Designing an antibody against diphthamide biosynthesis protein 3

The surface this antibody covers on diphthamide biosynthesis protein 3 includes an acidic stretch near the N-terminus, a patch of aromatic and proline rings, and neighbouring cysteine-bearing loops. All structures and binding effects described here are computed, not measured.

The target sequence is: MSDDEGISIYDEVEIEDMTFDEAMGVYQFPCPCGDKFQITLEDLLDEQDIAVCPSCSLMIRVIFDLDDLPKPPTSGASGGQVPITA

The starting antibody variable domains are: VH: QVQLQESGPGLVKPSETLSVTCTVSGGSVSGPGVILGWIRQPPGKGLEWIGSILQTKHTKYNPSLKSRVTISVDTSKNQFSLKLSSVTAADTAVYYCARASGKEIKYGGRRRRLKKFHWGQGTLVTVSS VL: DIQMTQSPSTLSASVGDSVTITCRASQSIYKRLAWYQQKPGKAPKLLIYKAKYLESGVPSRFSGSGSGTEFTLTISSLQPDDFATYYCQQDLDLEWTFGQGTKLEIK

Numbering is sequential along each chain. The prefixes H: and L: mark the antibody's heavy and light chains, and unprefixed residues belong to the target.

What happens with lysine in place of H:Arg113 and glutamine in place of L:Tyr30? The modelled interaction gets weaker. The arginine, in CDR-H3, lies against Ile9 and Glu12 and hydrogen-bonds to both, while the tyrosine, in CDR-L1, rests on Phe29 and Pro30. Lysine has fewer hydrogen-bond donors and glutamine has no ring, so either could matter, but the variant cannot be placed reliably on the target.

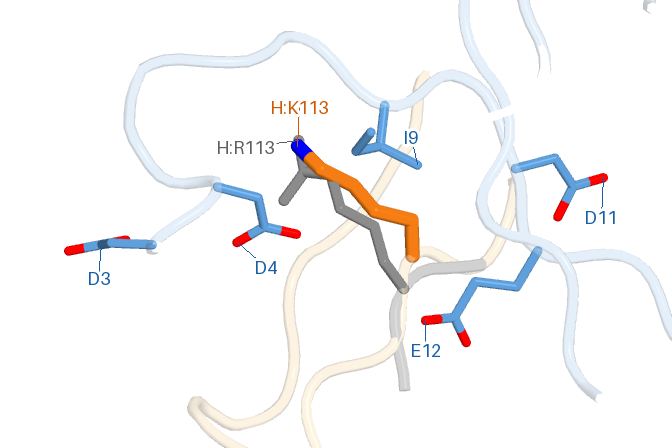
Lysine (orange) in place of H:Arg113 (gray), with target residues Asp3, Asp4, Ile9, Asp11 and Glu12 in blue. Each close-up shows one of several predicted models, with close polar atoms joined by dashes; only those that persist from model to model count as bonds in the text.

How does the design fare with arginine in place of L:Lys50 and lysine in place of L:Leu94? This pair is predicted to diminish binding. In CDR-L2, L:Lys50 forms a salt bridge with Asp11 and bonds to the Glu12 backbone, and in CDR-L3, L:Leu94 touches Pro32. A bulkier cation may fit poorly, or a charge may be unwelcome beside proline, though the new contacts are uncertain.

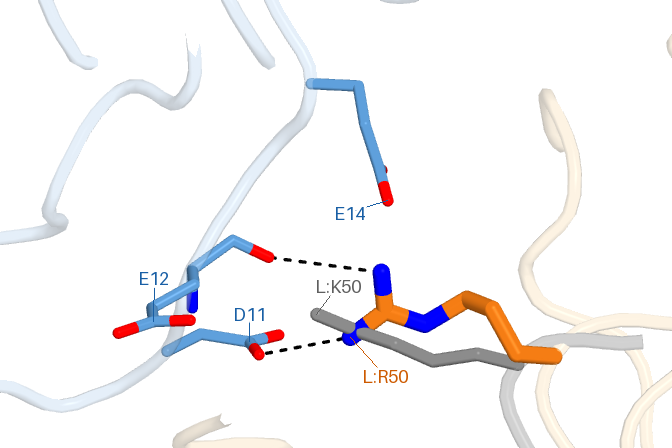
Arginine in place of L:Lys50, with Asp11, Glu12 and Glu14.

What about tryptophan in place of H:Leu54 and isoleucine in place of H:Leu114? Predicted binding weakens. H:Leu54, in CDR-H2, nestles among Pro32, Cys33 and Leu58, whereas H:Leu114 in CDR-H3 only grazes Asp11. The large indole may crowd its neighbours, but there is no dependable structure to confirm this.

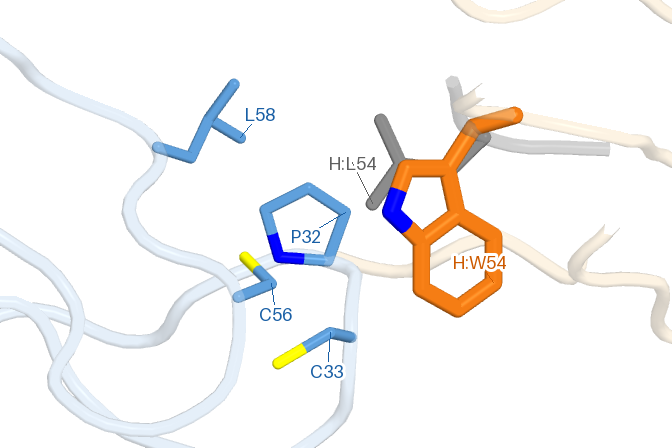
Tryptophan in place of H:Leu54, laid onto the earlier design's pose, with Pro32, Cys33, Cys56 and Leu58.

What follows from asparagine in place of H:Pro32 and tryptophan in place of L:Leu94? The result is a weaker modelled interaction. The CDR-H1 proline originally sits against Ser8, and the leucine against the target's Pro32. A looser loop or an oversized ring could be responsible, although how this variant docks is unclear.

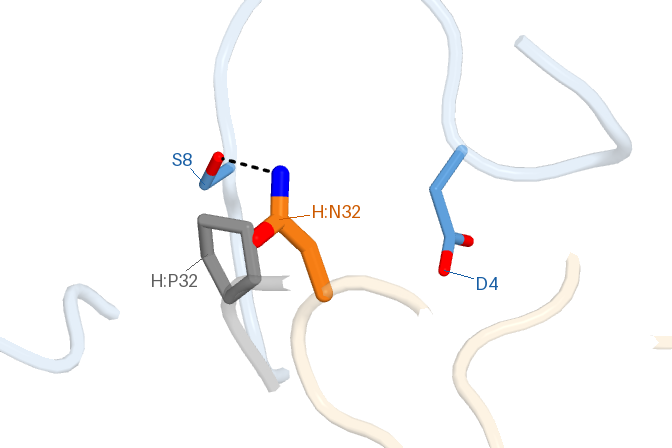
Asparagine in place of H:Pro32, with Asp4 and Ser8.

Does lysine in place of H:Ile35, with isoleucine in place of L:Leu94, help or hurt? It is predicted to diminish binding, so the starting antibody remains the working design. Both original residues touch Pro32, and H:Ile35 in CDR-H1 also meets Tyr10. Burying a charge among these rings could be costly, as could altered branching, but without a trustworthy pose both are inferences.

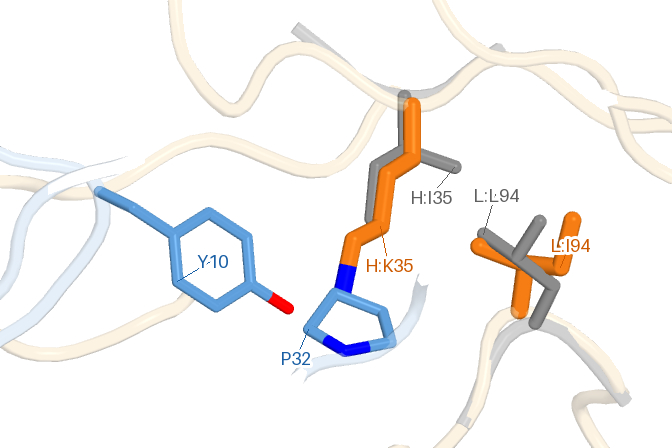
Lysine in place of H:Ile35 and isoleucine in place of L:Leu94, laid onto the earlier design's pose, with Tyr10 and Pro32.

What does proline in place of H:Lys115 do? The modelled interaction gets much stronger, and the substitution enters the working design. This CDR-H3 lysine leans on Tyr10, hydrogen-bonds to it, and bonds through its backbone to Asp11. Proline gives up those bonds and fits against both residues. The antibody shifts, and L:Arg32 leaves Phe29. The rigid ring may hold the loop in a shape that suits this surface.

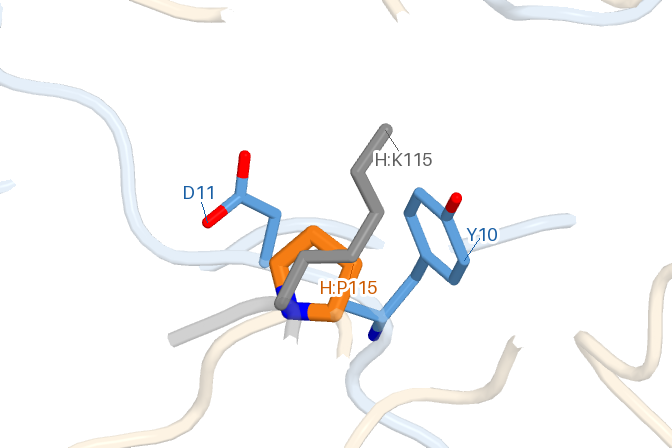
Proline in place of H:Lys115, with Tyr10 and Asp11.

What comes of tryptophan in place of H:Leu36 and threonine in place of L:Asp93? Together they are predicted to boost binding, and both are kept. Neither residue at the CDR-H1 position has a lasting target contact, and both at the CDR-L3 position merely brush Pro32. Elsewhere, H:Gln55 moves its hydrogen bond from the Cys56 backbone to Ser57, the H:Gly33 backbone also bonds to Ser57, and H:Leu54 gains contact with Leu58. The benefit seems indirect, perhaps from repositioned loops.

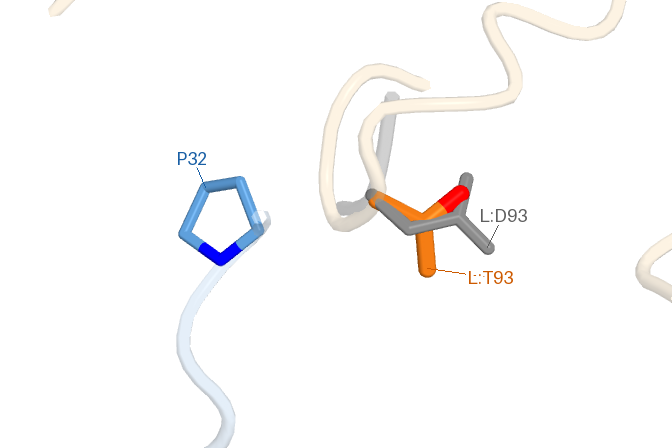
Threonine in place of L:Asp93, with Pro32.

How do arginine in place of H:Gly102 and phenylalanine in place of H:Leu114 affect things? Predicted binding falls sharply, and both CDR-H3 substitutions are dropped. Where glycine skims Ile9 and Tyr10, arginine makes a backbone-to-backbone bond with Ile9, while phenylalanine loses leucine's faint touch on Tyr10 and Asp11. The antibody moves and L:Arg32 regains Phe29, but H:Gln55 loses Ser57, H:His58 stops resting on Ser55, and H:Arg113 loses its bond to Ile9. These losses plausibly outweigh the gains.

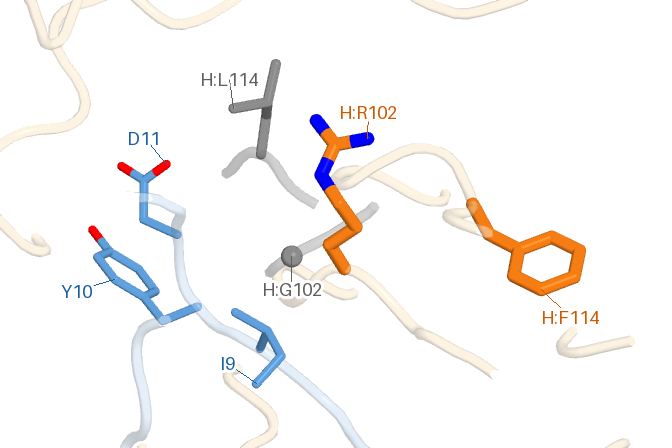
Arginine in place of H:Gly102 and phenylalanine in place of H:Leu114, with Ile9, Tyr10 and Asp11.

What if phenylalanine stands in place of both H:Leu54 and L:Leu92? The modelled interaction gets weaker, so the leucines stay. The heavy-chain ring keeps leucine's contacts with Cys33, Cys56 and Leu58, and the CDR-L3 ring adds Pro30 to Phe29. However, H:His58 parts from Cys33, which suggests that extra bulk disturbs the surrounding fit.

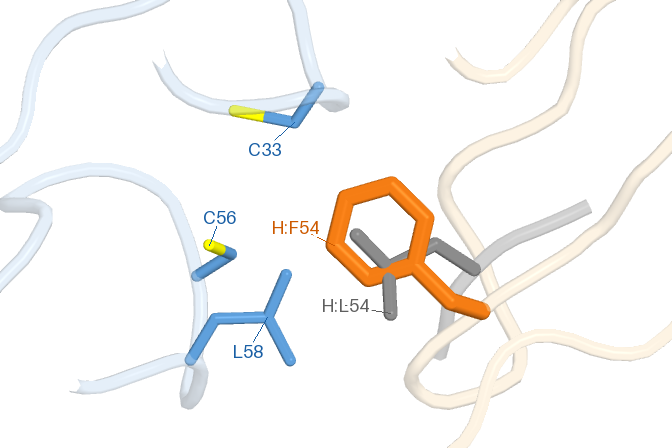
Phenylalanine in place of H:Leu54, with Cys33, Cys56 and Leu58.

What is the effect of alanine in place of L:Glu95? Predicted binding is about the same, and glutamate stays. Neither side chain at this CDR-L3 position steadily reaches the target, which probably explains why removing the charge matters little.

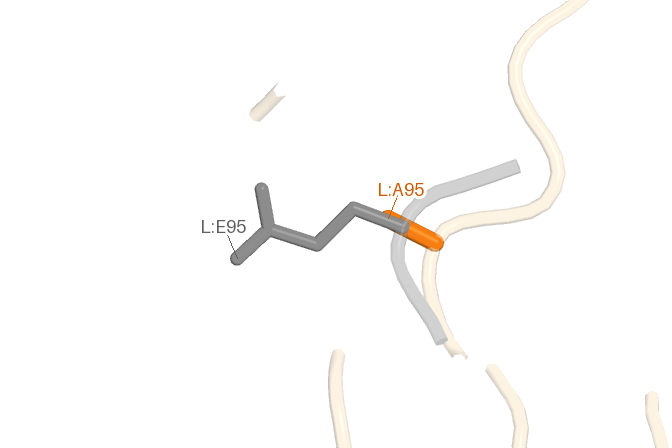
Alanine in place of L:Glu95, with no target residue near enough to draw.

Where do glutamate in place of H:Gln55 and leucine in place of H:Ala100 lead? They give a stronger modelled interaction and join the working design. In CDR-H2, glutamate keeps the hydrogen bond to Ser57 and also engages its backbone. In CDR-H3, leucine settles against Tyr10, which alanine hardly reaches. Either gain may offset the loss of the H:Gly33 bond to Ser57, the H:His58 contact with Cys56 and the L:Leu94 backbone bond to Pro32, but this trial cannot separate them.

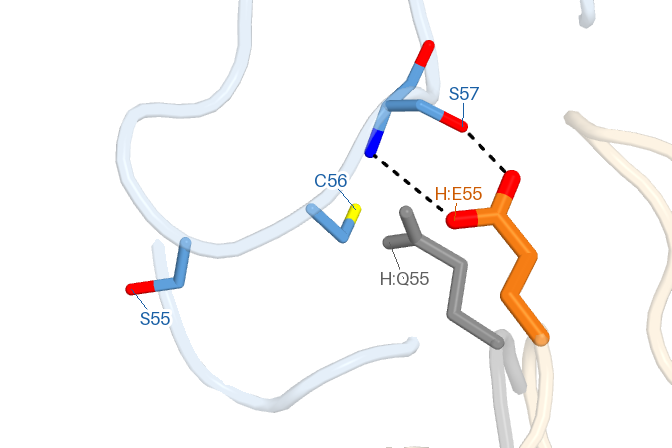
Glutamate in place of H:Gln55, with Ser55, Cys56 and Ser57.

What happens with leucine in place of H:Gly31 and tyrosine in place of H:Leu54? The pair is predicted to diminish binding greatly and is discarded. The new CDR-H1 leucine reaches Glu5, where glycine has no stable contact. Tyrosine keeps Cys33 and Cys56 but loses Leu58. Every aromatic tried at H:54 accompanies a setback, suggesting limited room, although each comes with a second substitution.

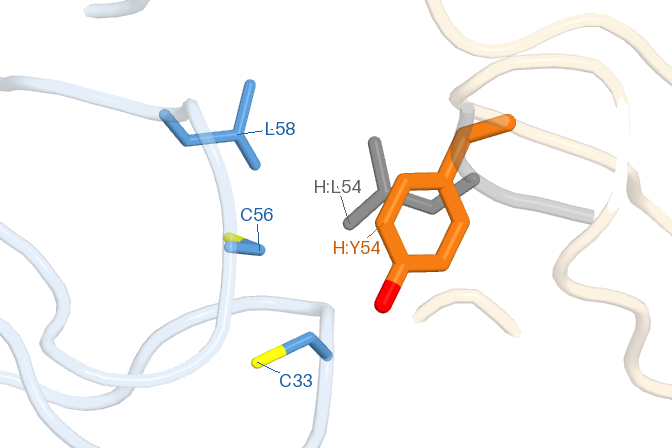
Tyrosine in place of H:Leu54, with Cys33, Cys56 and Leu58.

How does threonine in place of H:Arg113 fare? The modelled interaction holds roughly steady, and arginine is retained. Threonine loses the hydrogen bond to the Ile9 backbone but still lies against Ile9 and bonds to Glu12 through its main chain. Meanwhile, L:Lys31 gains a salt bridge with Glu14. The position seems not to require a positive charge.

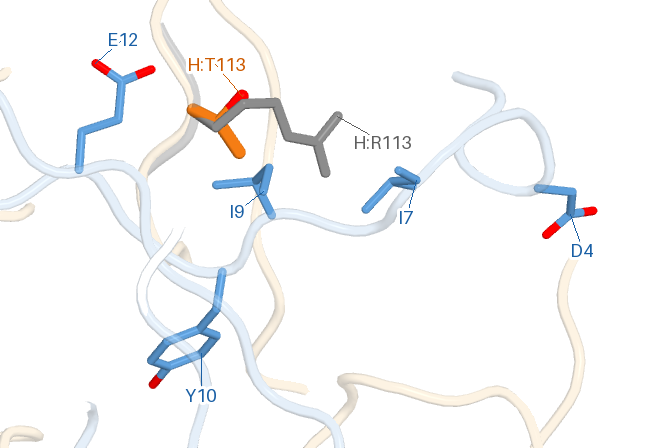
Threonine in place of H:Arg113, with Asp4, Ile7, Ile9, Tyr10 and Glu12.

What about isoleucine in place of H:His58? Little changes in predicted binding, so histidine remains. This CDR-H2 histidine touches Cys33 and Ser55 and bonds to the Ser55 backbone. Isoleucine keeps only Cys33, which suggests that the Ser55 contacts add little overall.

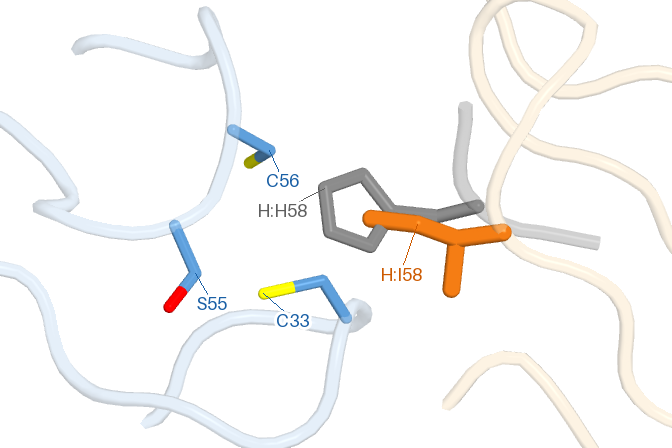
Isoleucine in place of H:His58, with Cys33, Ser55 and Cys56.

What results from threonine in place of H:Arg113 with tyrosine in place of L:Arg32? Predicted binding stays about level, and neither is adopted. Threonine keeps the same contacts as when tried alone. The CDR-L1 arginine only grazes Tyr10 and Asp11, whereas tyrosine hydrogen-bonds to Asp11 and rests against it and Phe29. H:Gly33 regains Ser57, but L:Tyr30 and L:Lys31 lose Asp17, and L:Leu92 loses Phe29. The exchange appears to be even.

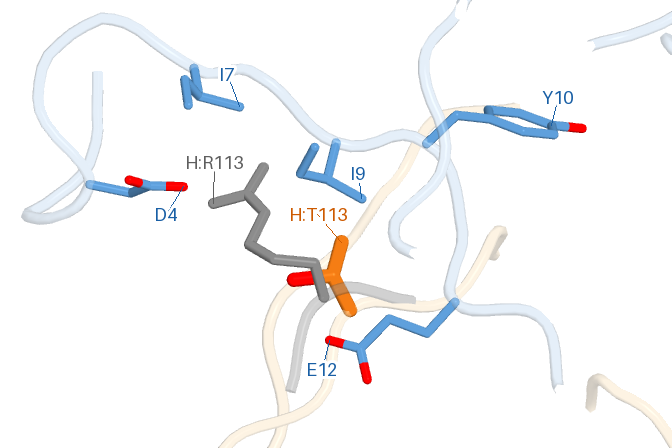
Threonine in place of H:Arg113, shown with Asp4, Ile7, Ile9, Tyr10 and Glu12.

What do isoleucine in place of H:His58 and threonine in place of H:Arg113 do together? The modelled interaction is essentially unchanged, and the working design stands. As in the separate trials, the Ser55 contacts and the Ile9 hydrogen bond go, while packing against Cys33 and Ile9 and the bonds to Glu12 persist, which is apparently enough.

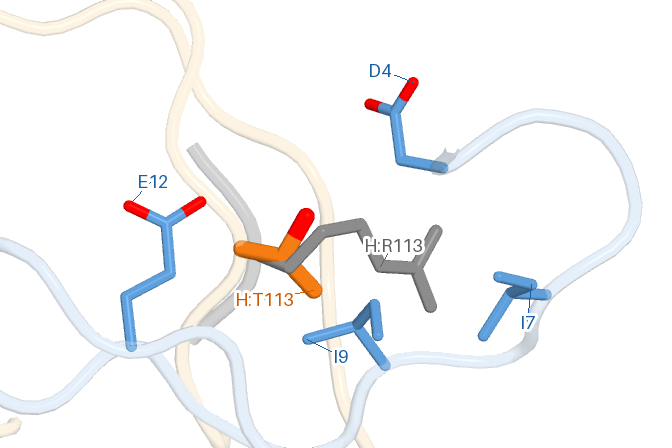
Threonine in place of H:Arg113, with Asp4, Ile7, Ile9 and Glu12.

The best design overall carries H:Trp36, H:Glu55, H:Leu100, H:Pro115 and L:Thr93. Its interface is modelled with confidence, and its predicted binding is far stronger than that of the starting antibody.

Its sequence is: VH: QVQLQESGPGLVKPSETLSVTCTVSGGSVSGPGVIWGWIRQPPGKGLEWIGSILETKHTKYNPSLKSRVTISVDTSKNQFSLKLSSVTAADTAVYYCARLSGKEIKYGGRRRRLPKFHWGQGTLVTVSS VL: DIQMTQSPSTLSASVGDSVTITCRASQSIYKRLAWYQQKPGKAPKLLIYKAKYLESGVPSRFSGSGSGTEFTLTISSLQPDDFATYYCQQDLTLEWTFGQGTKLEIK

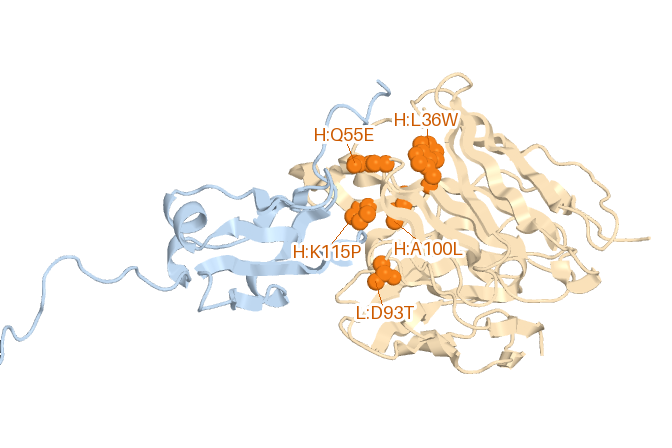
The whole final complex, with the target pale blue, the antibody pale orange and the side chains that differ from the start as orange spheres.

Against this target, the predictions favor nonpolar cover for the exposed rings. Proline at H:115, against Tyr10 and Asp11, is the only gain traced to a single substitution. H:Ile35 and H:Leu100 also meet Tyr10, while L:Tyr30, L:Leu92 and L:Leu94 between them cover Phe29, Pro30 and Pro32. Positive side chains match the acidic stretch, with L:Lys50 at Asp11, H:Arg112 at Glu12 and L:Lys31 at Asp17. The cysteine-bearing loops suit leucine at H:54 and a hydrogen-bond acceptor such as glutamate at H:55. H:Trp36 and L:Thr93 are favored as a pair despite scarcely meeting the target.

There is latitude at H:58, where histidine or isoleucine can cover Cys33, and at H:113, where arginine or threonine preserves the backbone bonds to Glu12. On the less certain evidence of paired substitutions, the predictions favor avoiding aromatics at H:54, lysine beside the target's Pro32, and added bulk at H:102 and H:114.